The target is 2-oxo-4-hydroxy-4-carboxy-5-ureidoimidazoline decarboxylase from Paenibacillus, an enzyme of uric acid breakdown. The site spans two mostly helical stretches, one offering acidic residues beside a tyrosine and an alanine, the other tryptophan and methionine flanked by charges. The binder is an 80-residue minibinder that meets it with two helices. All structures and outcomes here are computed, not measured.

Target sequence: MITINELNEGTVETFVRHLGGVFEHSPWVAEQVWELRPFASAAELHERMMEQVYAASESQVLALFQAHPDLATRMQVTVFSAQEQRGAGLDQLTGEEYEAFASMNAQYVSKFGFPFIMAVTGCTKDDIAQAMRQRIDHDTEREWMQALREIARITRIRLGRIVTDRSQE

Starting binder sequence: RERLSDEEARELRREFVRRYRRALRRLERSDNFNAEAEEKFEDIFYDAYFSLRKGRRDASAFSRTVRRYLSRFEDILPRR

Binder helix 1 runs along target E47 to A55, while helix 2 faces target Y54 and the stretch from E141 to R149. Each trial edits the parent sequence, meaning the best design so far, and is compared with it.

The first trial combines R10K and F50M, and predicted binding stays about the same. In helix 1, K10 rests on target A55 as the arginine does, and in helix 2, M50 keeps the phenylalanine's contacts with target E141, W144 and M145. Nearby, binder D43 gains a salt bridge to target R149 and binder Y46 engages target Y54, but binder Y49 loses W144 and M145. Neither edit is kept.

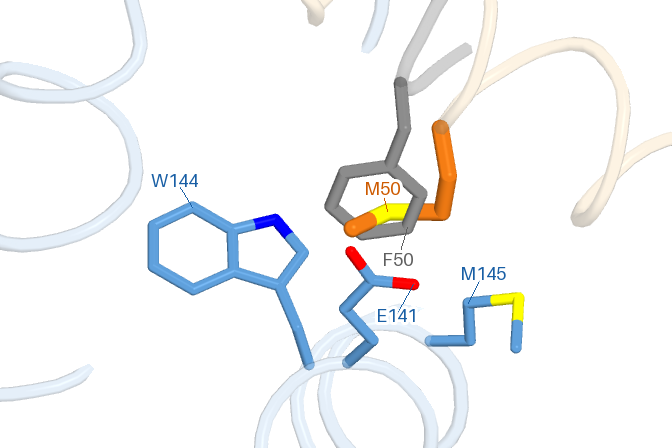
F50M beside target E141, W144 and M145, with the old side chain in gray, the new one in orange and target residues in blue. Throughout, dashed lines are the polar contacts of just the one model drawn; the text follows the consensus of the predictions, so the two can differ.

R25Y, in helix 1, gives a poorer predicted binder. The parent's arginine forms a salt bridge with target E47, which a neutral tyrosine cannot reproduce. The variant has no reliable pose, so the lost charge pair is a likely explanation only.

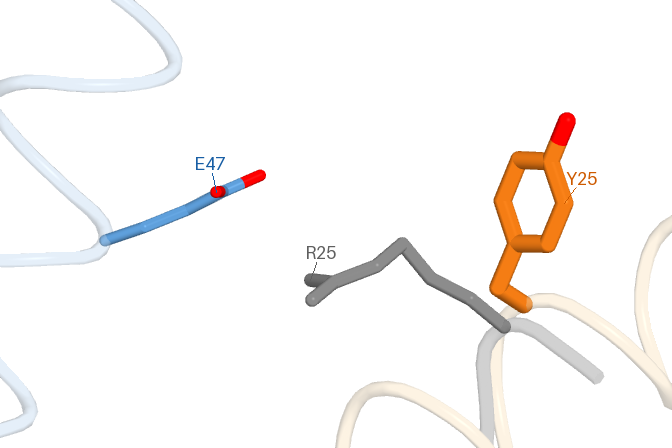
R25Y with target E47.

With E42G, the design is expected to be a much weaker binder. Binder E42 in helix 2 pairs with target R149, and without it the complex cannot be modelled with confidence. Glycine removes the charge and also tends to loosen helices, and either could matter.

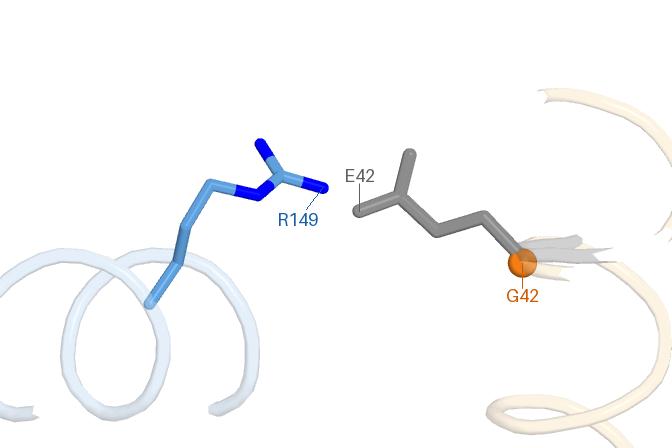
E42G near target R149, with the variant laid onto the earlier design's pose.

Pairing F41V with F50M yields a poorer predicted binder. Binder F41 has no consistent target contact, whereas F50 lies against target E141, W144 and M145. No trustworthy pose emerges, and the contacts do not explain the decline.

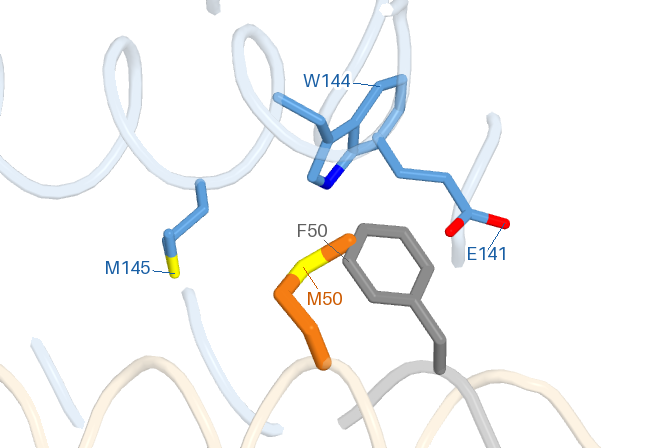
F50M with target E141, W144 and M145.

R53T is a much poorer predicted binder, with an uncertain placement on the target. From helix 2, the parent's R53 hydrogen-bonds to the backbone of target Y54 and A56. Arginine is a long, effective donor to backbone carbonyls, and threonine is probably too short to reach them.

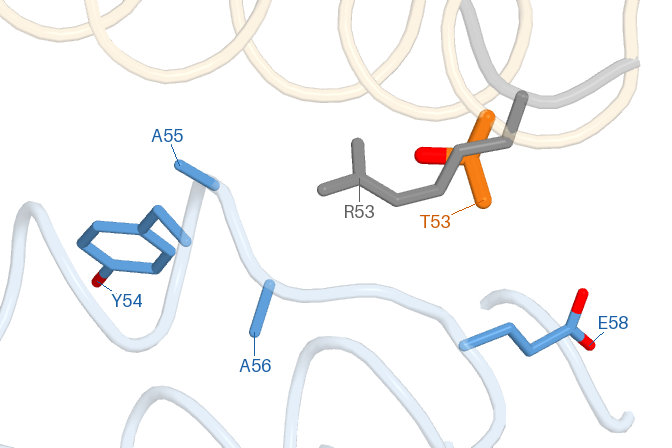
R53T near target Y54, A55, A56 and E58, with the variant laid onto the earlier design's pose.

F50M on its own is expected to be a stronger binder. The methionine touches the same target residues as the ring, E141, W144 and M145, but its flexibility may let its neighbours settle differently. Binder D43 gains a salt bridge to target R149, and binder Y46 both packs against and hydrogen-bonds to target Y54. In exchange, binder Y49 stops packing against W144 and M145, and binder R53 loses its bond to the Y54 backbone. F50M enters the parent sequence, and its benefit suggests that R10K and F41V each masked it earlier.

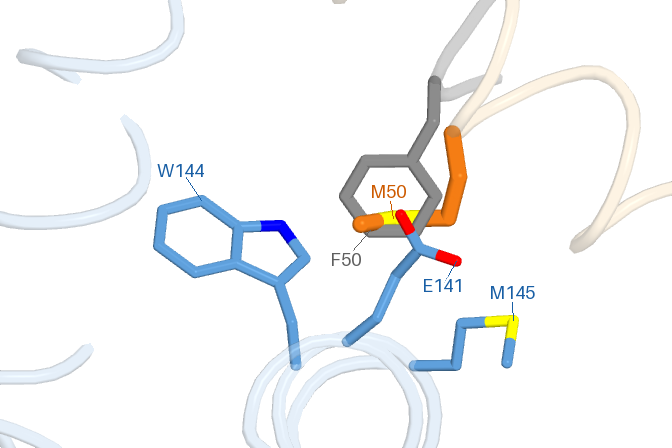
F50M among target E141, W144 and M145.

Next comes R13A, which is expected to be a far weaker binder. In the parent, this helix 1 arginine lies against target A55 and hydrogen-bonds to the nearby backbone. The variant finds no dependable pose, perhaps because alanine is too small to cover that surface.

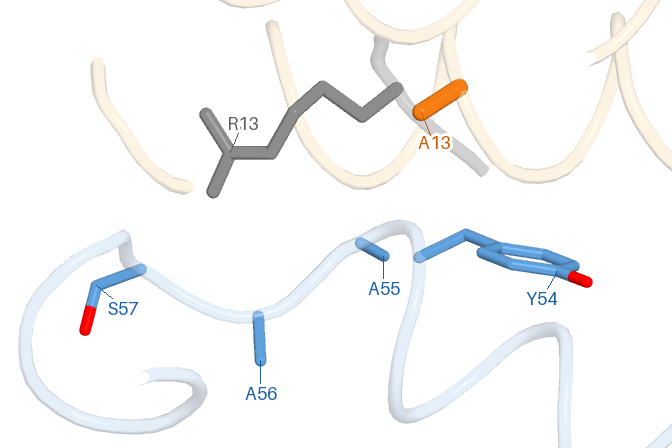
R13A with target Y54, A55, A56 and S57.

R13A together with F45H is also a much poorer predicted binder, again without a clear pose. Binder F45 in helix 2 packs against target Y54, and histidine offers a smaller, more polar ring. Since R13A already costs so much alone, the trial says little about position 45.

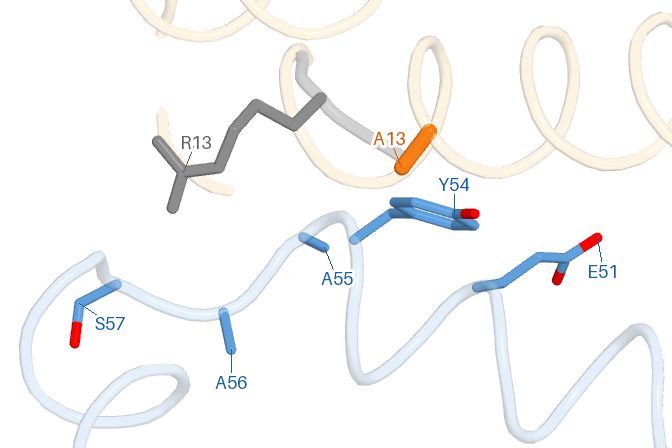
R13A with target E51, Y54, A55, A56 and S57.

Combining R21F and Y49L produces a much better predicted binder. Binder R21 in helix 1 only grazes target E51 in the current parent, whereas F21 packs against E47 and E51, plausibly along the nonpolar stems of these glutamates. In helix 2, L49 keeps the tyrosine's contact with target Y54 and exchanges L148 for M145, a reasonable setting for a compact hydrophobic group.

Other contacts shift too. Binder R13 stops packing on target A55 and bonds to the Y54 backbone, binder M50 trades W144 for R142, binder R53 reaches M145, and binder K54 loses its salt bridge with E141. Both edits are carried forward, though their contributions cannot be separated.

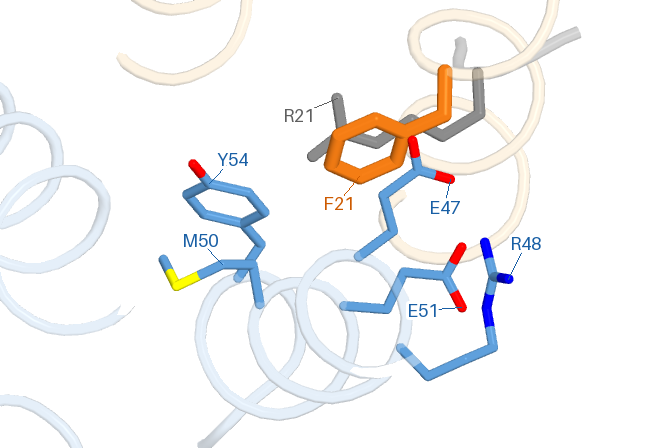
R21F with target E47, R48, M50, E51 and Y54.

F21H is neither a better nor a poorer predicted binder. Histidine preserves the packing on target E47 and E51 and adds a hydrogen bond to E51. A flat ring may be what counts here, with the extra bond doing little more than replacing one to water. The parent retains F21.

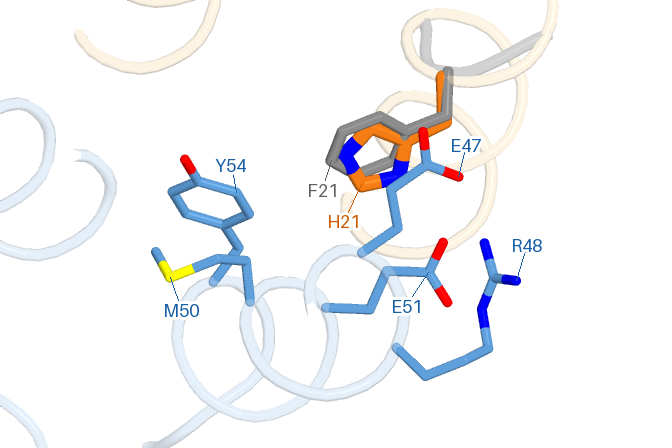
F21H with target E47, R48, M50, E51 and Y54.

With R13I and Y46G together, the design is expected to be a stronger binder. I13 gives up the arginine's hydrogen bond to the target Y54 backbone and packs on A55. Set beside R13A, this suggests that position 13 needs bulk more than charge. G46 only brushes target M145 and R149, where the tyrosine packs against Y54, M145, L148 and R149 and hydrogen-bonds to Y54.

Meanwhile, binder R14 and R18 settle against target E51, and binder R53 regains the Y54 backbone. The D43 salt bridge to target R149 disappears, as do the contacts of binder M50 with R142 and binder R53 with M145. Removing the ring may let the helices seat differently, but the contacts do not clearly explain the gain, and neither edit is tested alone. Both join the parent sequence.

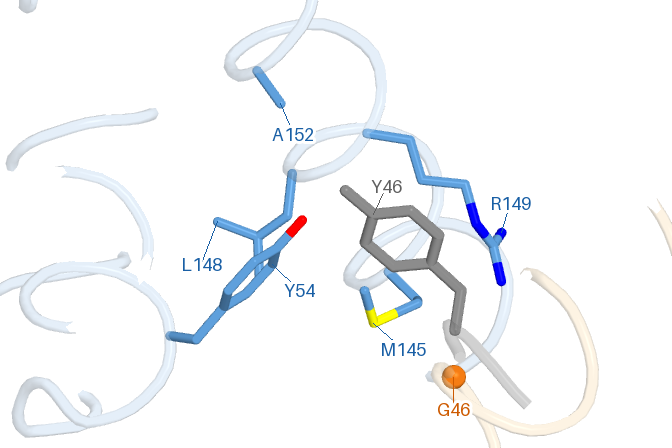
Y46G with target Y54, M145, L148, R149 and A152.

D43F leaves predicted binding essentially unchanged. In this parent the helix 2 aspartate has no lasting contact with the target, and the phenylalanine finds none either. The edit is dropped.

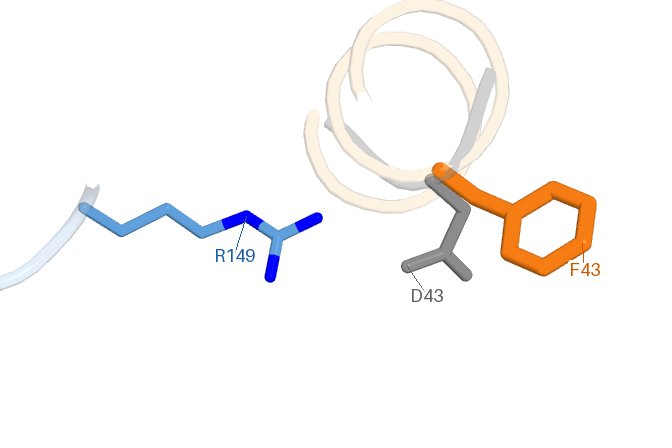
D43F with target R149.

R10Q with F41V is expected to bind about as well as the parent. Q10 stays against target A55 and adds a hydrogen bond to its backbone, while binder position 41 still makes no regular contact. The apparent cost of F41V in the earlier background does not show here. Neither edit is adopted.

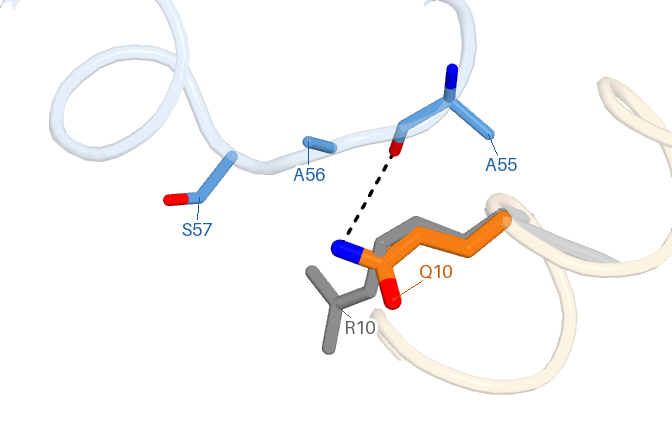
R10Q with target A55, A56 and S57.

R18N and F45V make a much poorer predicted binder that cannot be placed with confidence. Binder R18 in helix 1 packs against target E51 and forms a salt bridge with it, despite the like charge of target R48 nearby. Asparagine is shorter and neutral, and valine probably covers less of target Y54 than F45 does. Either loss could be responsible.

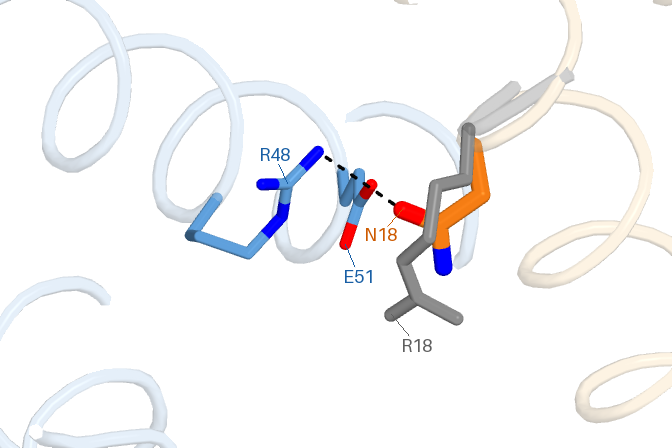
R18N with target R48 and E51.

For E2R with R14I, predicted binding is much like the parent's. Binder position 2 lies in a loop and makes no sustained target contact with either charge. In helix 1, I14 keeps the packing on target E51 and extends it to A55, while binder R10 gains a hydrogen bond to target Q52. The parent stays as it is.

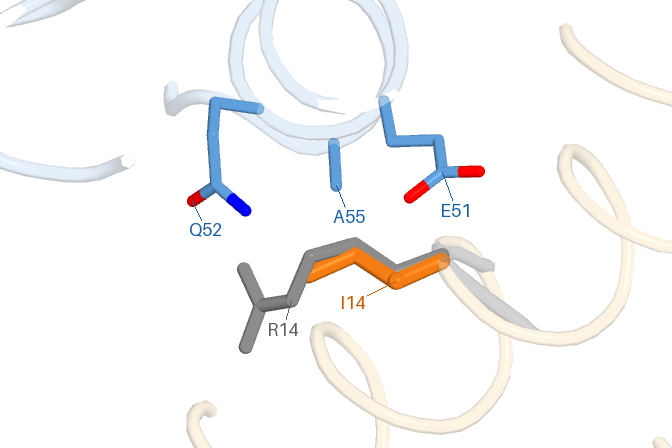
R14I with target E51, Q52 and A55.

D43E combined with F45Y is expected to be a far weaker binder, and its pose is unresolved. Binder D43 has no stable target contact and tolerates phenylalanine, so suspicion falls on the hydroxyl added to the ring that meets target Y54. This remains an inference, since F45 is never edited alone.

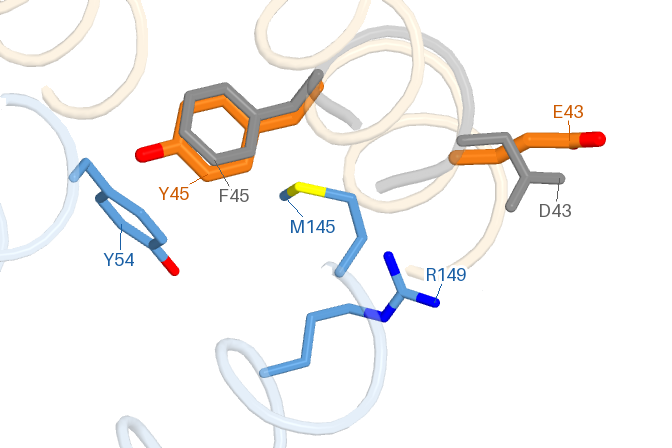
F45Y and D43E with target Y54, M145 and R149.

The best design carries R13I, R21F, Y46G, Y49L and F50M. It is a much better predicted binder than the starting design, and its interface is modelled with confidence.

Final binder sequence: RERLSDEEARELIREFVRRYFRALRRLERSDNFNAEAEEKFEDIFGDALMSLRKGRRDASAFSRTVRRYLSRFEDILPRR

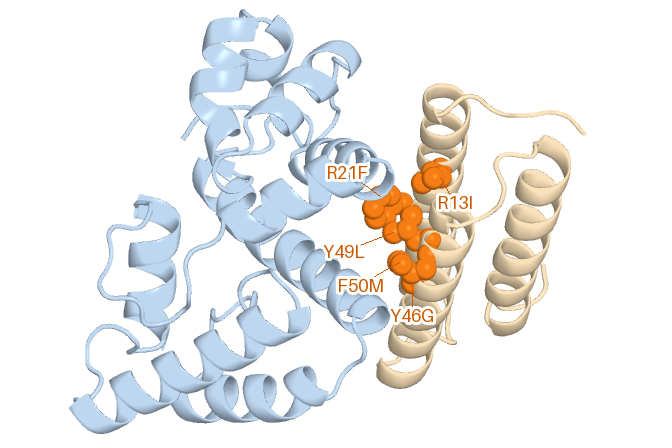
The final complex, with the target in pale blue, the binder in pale orange and side chains that differ from the start as orange spheres.

Against this target, the predictions favor nonpolar cover around Y54, supplied by binder V17, F45 and L49, with a flexible methionine at binder position 50 against target E141 and W144. They favor a substantial side chain at position 13 beside target A55, and a ring at 21, which in the final model lies on target E47 and M50. A large ring at 46 appears dispensable, while positions 2, 10, 14 and 43 seem more forgiving.

Around this packing, the predictions favor keeping long polar side chains: binder R25 for target E47, R53 for the backbone of Y54 and A56, and probably R18 for E51. Binder E42 is also worth keeping near target R149, although their final contact is a backbone hydrogen bond, and binder K54 again pairs with target E141. The changes to avoid are alanine at 13, tyrosine at 25, glycine at 42, threonine at 53 and, less certainly, replacing F45. An added hydrogen bond is no guarantee of stronger predicted binding.